Substitutions in a nanobody modelled against a response regulator

The target was a response regulator from Actinomycetes, possibly a single domain of it: MSLRIVVAEDSVLMRNGIVSLLTRFEHEVIAEVSTAEGLIEAVEADAPDLVITDVRMPPAHSDDGLRAAVKLRARHRQLPVLVLSQYVEQS

The starting nanobody, numbered sequentially along its chain, was: QVQLVESGGGLVQAGDSLRLSCAASGRTFSRYAMGWFRQALGKEREFVAVIYSGGRTTYYTDSVKGRFTISRDNAKNTVYLQMNSLKPEDTAVYYCARLERIYDNDDDPDFDFKYWGQGTQVTVSS

Predicted starting complex, target first:
């Protein structure tokens, strides 16, 4: 069964890797976005089955991805959101 | 595969109203944003309106704001364009389209509409 997936990740290399993996498992990536605002807009435009988002994305590179995930879950209660943290970072 | 069929066009007078319909095939209609575009003779196709999958968010080109209303009925797999206060400048072939993908290159999202109908002619005489 093919899932319709939104991928939110600002690193081009990481995003391409995620998309390549999902496509190999015959899933459909319906949006590739690099910002929290883009993520929310994509979900509202074309309703997905799954969201994969990084914790940190522009504009602040803090926890904007996580905050977007929380907002999406509040509004789309049945939508699974997978949050990636690479994280050890820096902030 | 999706098919889109527009209907409801015709010849009307300036000031009249007209309602276009677009019937979509497929069981995933409710999951996609839908749009209306138009192409006047000798001009490039232009965006008119879009409605998001949930039906709550809409956008319009400036020249039709306040006169045109896009809506959708997900139970019937249909998107509508209600056109009020029509002007001769609205004369065009109107196309229904389905949003396929969104790519975000920094601050400019790119909306890729892949599937299109055959169009319906709207002619507004003065």
């Amino acid at each position: 069964m093919s899932l319709r997936i939104v991928v939110a990740e600002d690193s081009v290399l990481m995003r391409n890797g995620i998309v390549s993996l999902l496509t190999r498992f015959e899933h459909e990536v319906i949006a590739e976005v690099s910002t929290a605002e883009g993520l929310i807009e994509a979900v509202e435009a074309d309703a997905p089955d799954l969201v994969i988002t990084d914790v940190r994305m522009p504009p602040a590179h803090s926890d904007d991805g996580l905050r977007a995930a929380v907002k999406l879950r509040a509004r789309h209660r049945q939508l699974p959101v997978l949050v990636l943290s690479q994280y050890v970072e820096q902030s | 595969q999706v098919q889109l069929v527009e209907s409801g066009g015709g010849l009307v007078q300036a000031g009249d109203s007209l309602r276009l319909s677009c019937a979509a095939s497929g069981r995933t209609f409710s999951r996609y944003a839908m749009g209306w575009f138009r192409q006047a003779l000798g001009k490039e196709r232009e965006f008119v309106a879009v409605i998001y999958s949930g039906g709550r968010t809409t956008y319009y080109t400036d020249s039709v704001k306040g006169r045109f209303t896009i809506s959708r009925d997900n139970a019937k797999n249909t998107v509508y364009l209600q056109m009020n206060s029509l002007k001769p400048e609205d004369t065009a072939v109107y196309y229904c389209a389905r949003l396929e993908r969104i790519y975000d290159n920094d601050d400019d999202p790119d909306f890729d509409f892949k599937y299109w109908g055959q169009g319906t002619q709207v002619t507004v005489s003065s």

All structures and binding effects described here were predicted by computation rather than measured in a laboratory.

In the computational screen, the first candidate, G54S with D104E, was predicted to strengthen binding. In CDR3, Asp104 had hydrogen-bonded to target Glu32 and Ser34. The longer Glu104 kept these partners, added hydrogen bonds to Thr35 and packed against Gly38, suggesting that it better reached the loop between the target's strand and helix. Ser54 in CDR2, like the glycine before it, only grazed target Glu44. Neither substitution was tested alone, and both entered the working design.

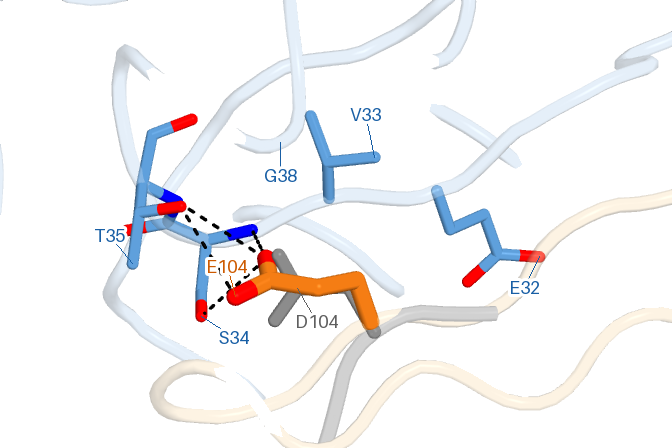
D104E beside target Glu32 to Thr35 and Gly38, with the old side chain gray, the new one orange and target residues blue. Throughout, dashed lines are the polar contacts of just the one model drawn; the text goes by what most predictions agree on, which may be fewer bonds.

The predicted affinity of the R56D, I102F and K114D candidate came out behind that of the working design. Asp56 in CDR2 formed a salt bridge with target Arg75, where the arginine had made no stable contact in the working design. Phe102 in CDR3 extended the isoleucine's packing on target Ala31 and Ala42 to Val33, Glu41 and Ala45. Position 114 stayed off the target. However, the pose shifted, and binder residues 102 and 104 lost their backbone hydrogen bonds to target Glu32, which may have outweighed the gains.

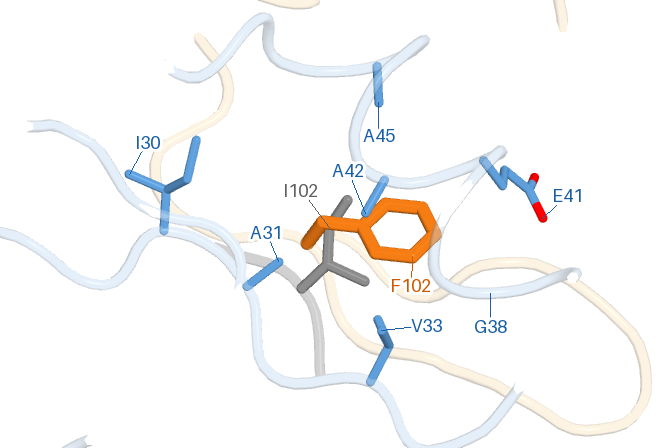
I102F among target Ile30, Ala31, Val33, Glu41, Ala42 and Ala45.

With R56D alone, predicted binding went down sharply, and no reliable bound arrangement emerged. Since binder Arg56 had no persistent partner in the working design, the contacts did not explain the loss.

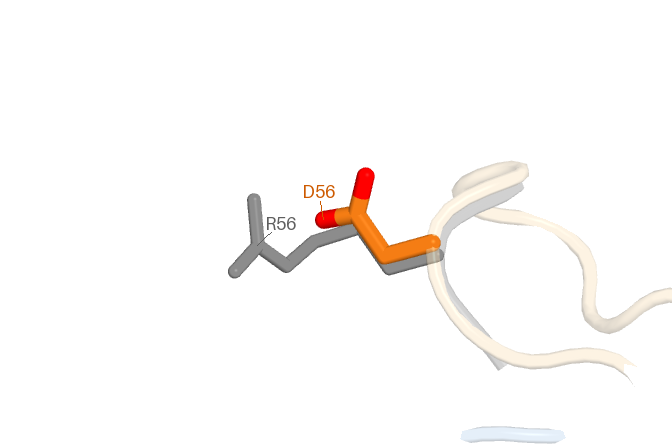
R56D laid onto the working design's pose, with no target residue near enough to draw.

Following E100S and I102F, the nanobody was predicted to bind more weakly. Ser100 in CDR3 removed a negative charge near target Glu28 but only brushed that residue and Ile30. Phe102 again packed more widely than isoleucine, yet lacked the backbone hydrogen bond to target Glu32, and binder Ala33 lost its packing on target Ala45. The larger side chain may have disturbed the surrounding fit.

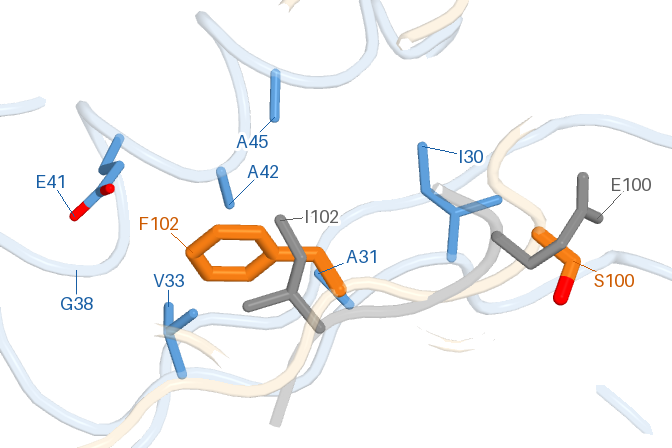
I102F and E100S, with target Ile30, Ala31, Val33, Glu41, Ala42 and Ala45.

For the candidate combining R56D and I102F, predicted affinity was similar to that of the working design, which was retained. Asp56 paired with target Arg75, and Phe102 added packing on target Val33 and Glu41 while keeping its backbone bonds to Ile30 and Glu32. Phenylalanine thus appeared to offset the penalty of R56D alone. Comparison with the second candidate also suggested that K114D had been harmful, despite making no lasting contact.

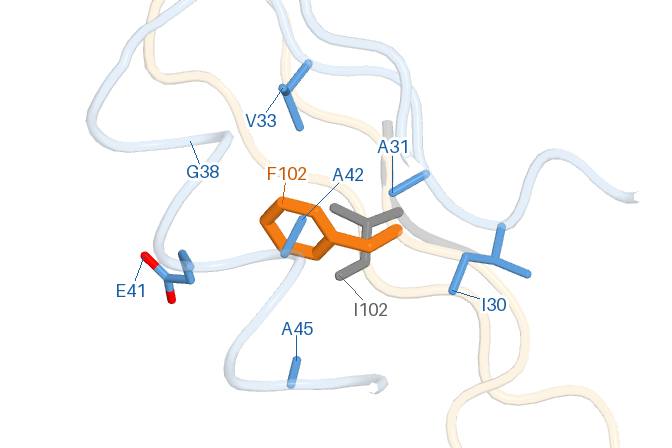
I102F between target Ala31 and Val33 and the helix bearing Glu41 and Ala42.

Grafting S53D, S54K and R101E onto the working design greatly loosened its predicted grip, leaving no dependable pose. In CDR2, Ser53 had hydrogen-bonded to the backbone of target Glu44 and Ala45, while Ser54 had little contact. In CDR3, Arg101 had bonded to the backbone of target Val29 and formed a salt bridge with Glu32. New carboxylates facing this acidic surface were plausibly repelled, although the individual effects could not be separated.

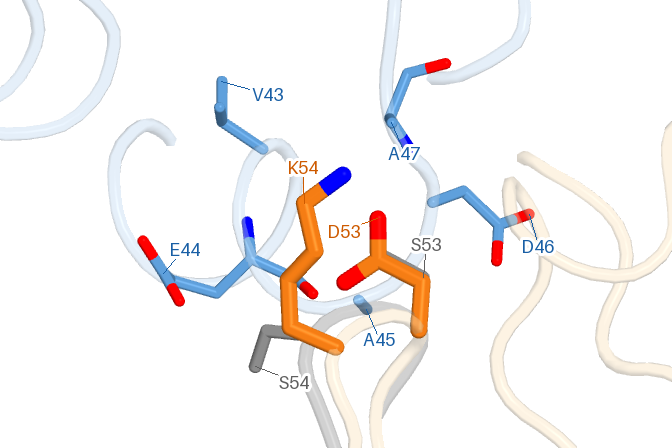
S53D and S54K laid onto the working design's pose beside target Val43 to Ala47.

In the screen, Y52G, E100T and E104F together were predicted to weaken binding severely, and the complex could not be placed with confidence. Tyr52 in CDR2 had hydrogen-bonded to target Glu41 and lain across Glu41, Glu44 and Ala45, a surface that glycine could not cover. Phenylalanine could not reproduce the side-chain hydrogen bonds of Glu104 to target Ser34 and Thr35. Either loss seemed likelier to matter than that of Glu100, which had merely sat near target Glu28.

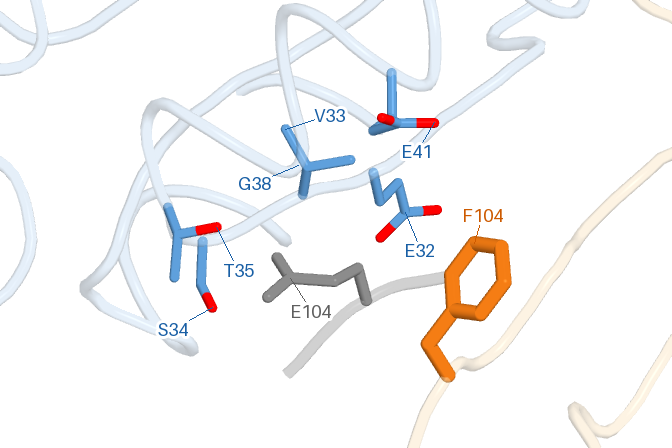
E104F laid onto the working design's pose near target Glu32 to Thr35, Gly38 and Glu41.

The modelled affinity of the E100S candidate fell behind that of the working design. Serine relieved the apparent repulsion from target Glu28 and made only a glancing contact with Ile30. The contacts did not account for the decline, though the glutamate may have helped to shape CDR3.

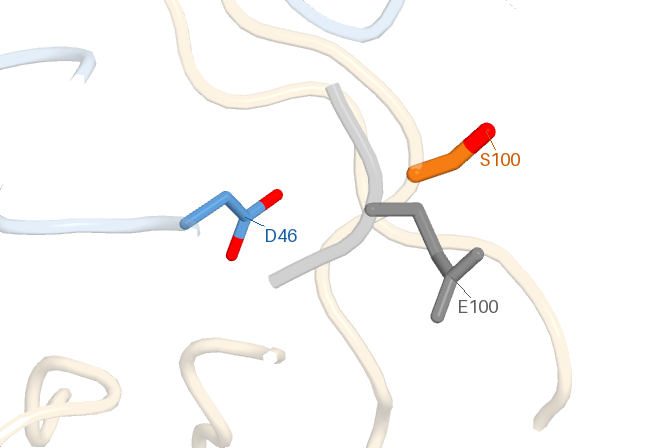
E100S with target Asp46.

For A33G, E100S and I102Y, predicted binding dropped steeply, with no credible pose. Ala33 in CDR1 had packed on target Ala45 and bonded through its backbone to Ala45 and Asp46. Tyrosine would have brought a polar hydroxyl to the largely nonpolar site of Ile102, by target Ala31 and Ala42. The candidate also carried the already unfavorable E100S, so no single cause could be assigned.

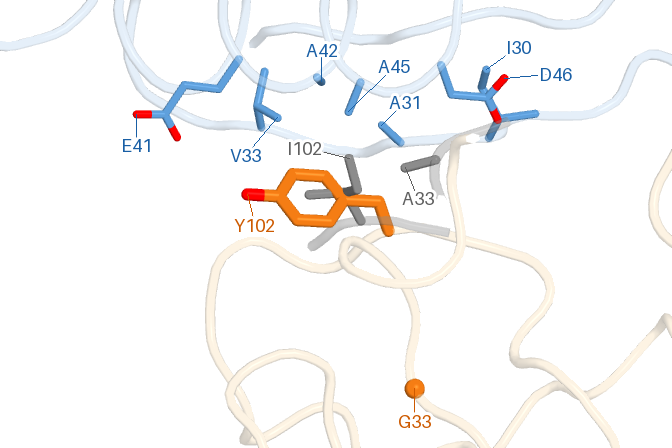
I102Y and A33G with target Ile30, Ala31, Val33, Glu41, Ala42, Ala45 and Asp46.

Following A33G, I102F and D107G, the nanobody was expected to bind more strongly. Gly33 gave up the alanine's packing but kept its backbone bonds to target Ala45 and Asp46, and binder Leu99 now packed on Ala45. Phe102 added contact with target Val33 and Glu41 while staying bonded to Ile30 and Glu32. Gly107 in CDR3 removed a negative charge near target Glu37. Fuller packing and reduced repulsion may both have contributed, and all three substitutions were carried into the working design.

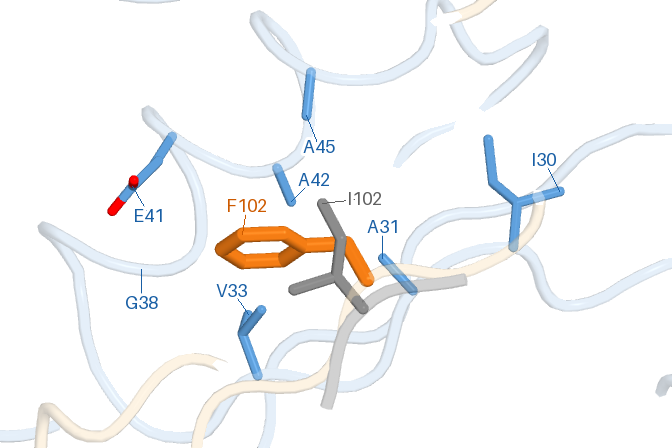
I102F with target Ile30, Ala31, Val33, Gly38, Glu41, Ala42 and Ala45.

The R56V and E104D candidate had lower predicted affinity than this new working design. There, Arg56 formed a salt bridge with target Glu44, which valine could not replace, and neighboring binder Ser54 also lost its hold on Glu44. The shorter Asp104 still hydrogen-bonded to the target's Ser34–Thr35 loop but lost the backbone pairing with Glu32 and Ser34. This was consistent with glutamate's length suiting the site, although R56V could have shared the cost.

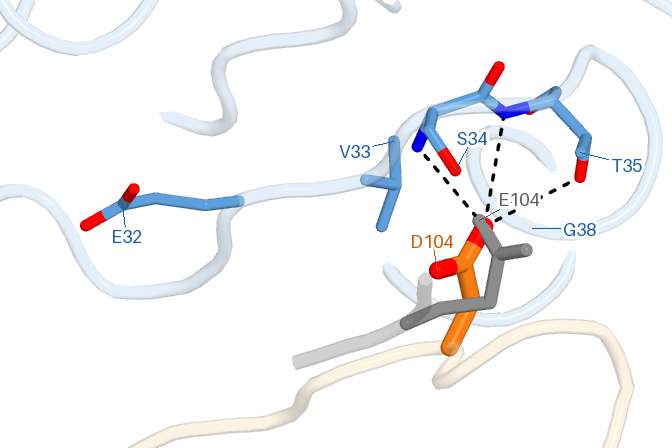
E104D beside target Glu32 to Thr35 and Gly38.

Introducing S53A and R56D left the predicted grip about the same, and neither was adopted. Ala53 kept the backbone bonds to target Glu44 and Ala45 but lacked those of the serine hydroxyl. Asp56 exchanged the salt bridge to target Glu44 for one to Arg75. With oppositely charged partners nearby, position 56 apparently accepted either charge in this background.

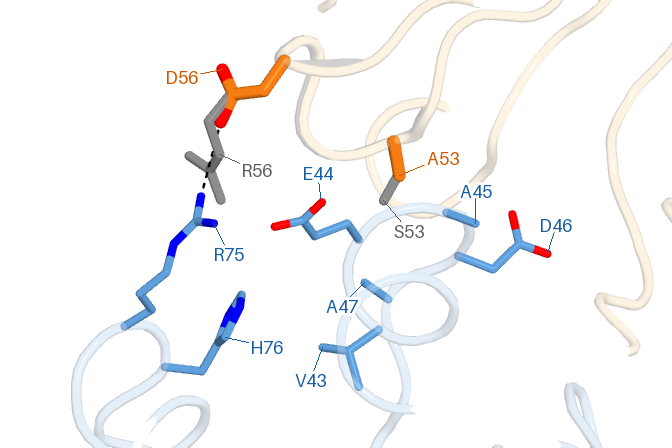
S53A and R56D with target Val43 to Ala47, Arg75 and His76.

In the screen, R101G, F102W and N105T were predicted to weaken binding greatly, and no trustworthy pose remained. Glycine removed the arginine that had bonded to the backbone of target Val29, and may have made CDR3 more flexible. Tryptophan may have been too bulky for the space Phe102 filled between the target's strand and helix. Asn105 had only skimmed target Ser34. These explanations were not tested separately.

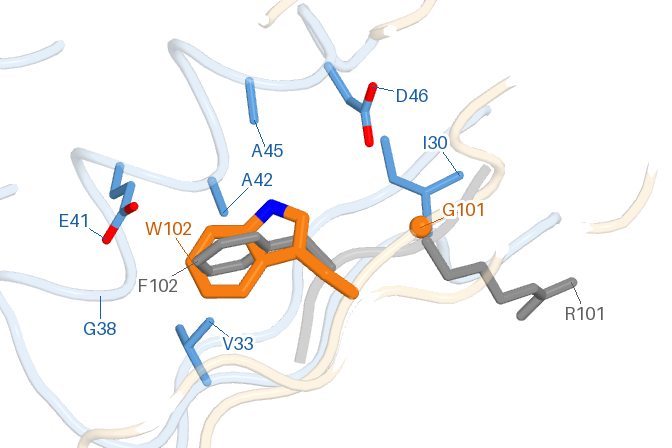
F102W and R101G with target Ile30, Val33, Gly38, Glu41, Ala42, Ala45 and Asp46.

The computed affinity of the P109I candidate came out ahead, and it became the working design. Pro109 in CDR3 had made no lasting contact, and isoleucine only lightly touched target Glu41, while binder Arg31 lost a backbone hydrogen bond to target Arg4. These changes hardly explained the gain. Releasing the proline's backbone constraint may have let the loop settle better.

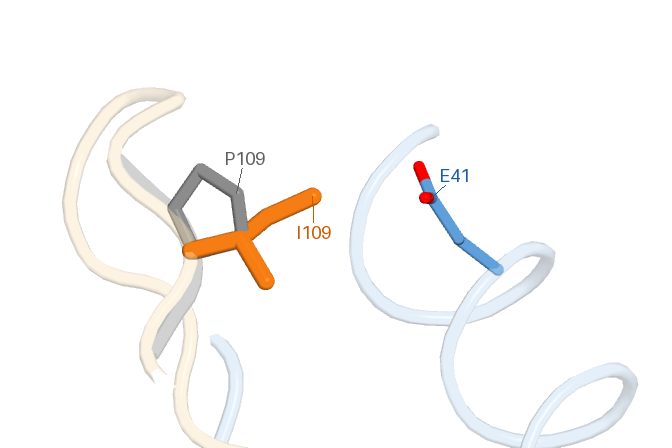
P109I near target Glu41.

With S53D, predicted binding went down. Aspartate preserved the backbone pairing with target Glu44 and Ala45 but could not donate the serine's side-chain hydrogen bonds, and binder Leu99 lost its packing on Ala45. Because alanine had been tolerated alongside R56D, the likelier problem was a negative charge facing backbone carbonyls at the acidic end of the target helix.

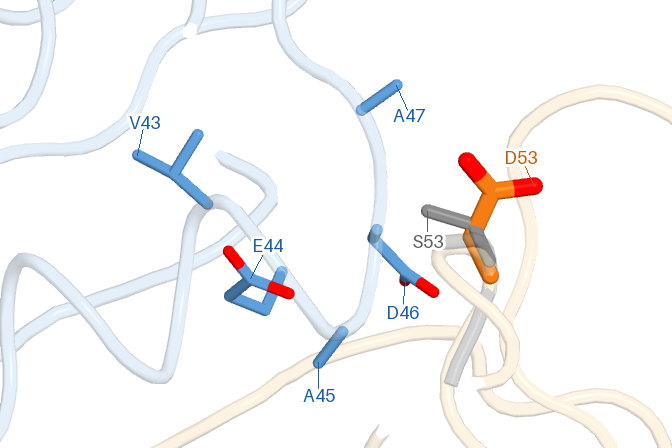
S53D beside target Val43 to Ala47.

Following F102Y, the nanobody was predicted to bind more weakly. Tyrosine kept the phenylalanine's backbone bonds to target Ile30 and Glu32 and its packing on Ala31, Val33, Glu41, Ala42 and Ala45. Its hydroxyl gained no hydrogen bond, so the cost may have come from burying an unpaired polar group.

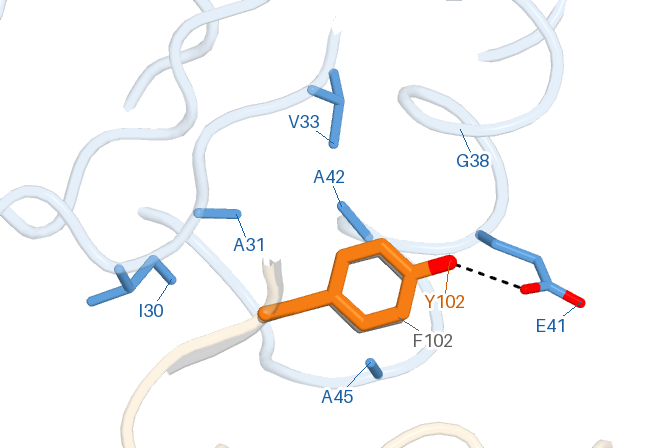
F102Y among target Ile30, Ala31, Val33, Glu41, Ala42 and Ala45.

For the R31E, R101K and E104P candidate, predicted affinity was far lower, with no convincing pose. Arg31 in CDR1 had formed a salt bridge with target Asp49, which glutamate would repel. Lysine retained the charge with which Arg101 now paired with target Glu28, but offered less hydrogen-bonding capacity. Proline lacked both the backbone NH and the carboxylate that Glu104 had used along target Glu32 to Thr35. Any of these could have contributed.

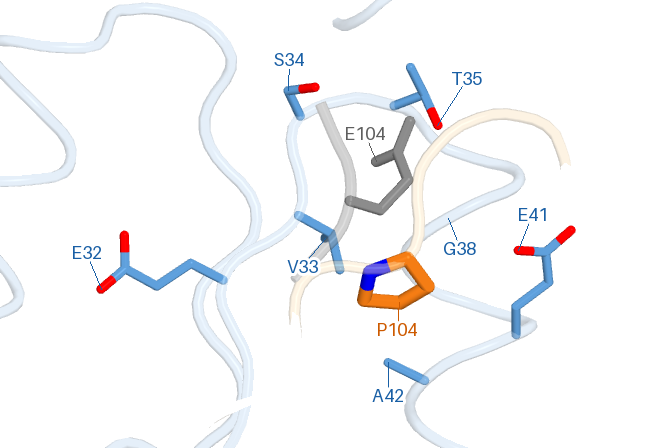
E104P laid onto the working design's pose near target Glu32 to Thr35, Gly38, Glu41 and Ala42.

The best design carried A33G, G54S, I102F, D104E, D107G and P109I. It had a confidently modelled interface and was predicted to bind far better than the starting nanobody.

Its sequence was: QVQLVESGGGLVQAGDSLRLSCAASGRTFSRYGMGWFRQALGKEREFVAVIYSSGRTTYYTDSVKGRFTISRDNAKNTVYLQMNSLKPEDTAVYYCARLERFYENDGDIDFDFKYWGQGTQVTVSS

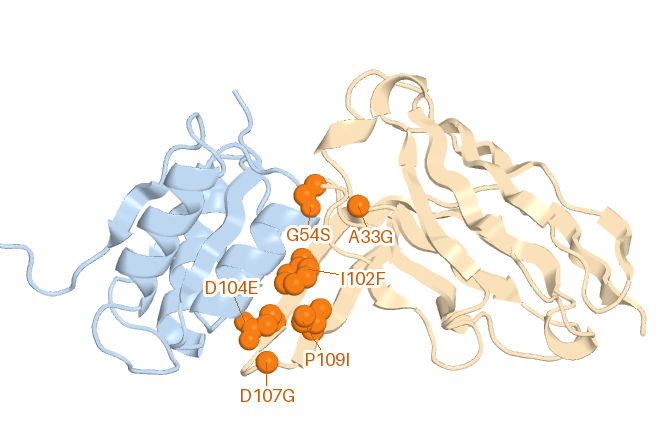
The final complex, with the target pale blue, the binder pale orange and side chains that differ from the start as orange spheres.

Overall, the predictions favored a binder whose CDR3 paired backbone to backbone with target Ile30 to Ser34, while CDR1 and CDR2 held the helix end and loop from Glu41 to Asp49. Binder position 102 suited a nonpolar side chain between strand and helix: phenylalanine did better than tyrosine, although it improved on isoleucine only alongside A33G and D107G. Position 104 appeared to prefer glutamate, long enough to bond with target Ser34 and Thr35 without losing the backbone pairing. The best design also kept Tyr52 across the helix, small uncharged residues at 33, 53 and 54, and arginines at 31, 56 and 101 facing target Asp49, Glu44 and Glu28. Isoleucine was favored over proline at 109.

The predictions argued against aspartate at 53, a ring hydroxyl at 102 and serine in place of Glu100. Aspartate at 56 brought no advantage in any background. Combinations that removed Tyr52, Arg31 or Arg101, or put tryptophan at 102 or phenylalanine or proline at 104, fared much worse, although the individual contributions remained unresolved.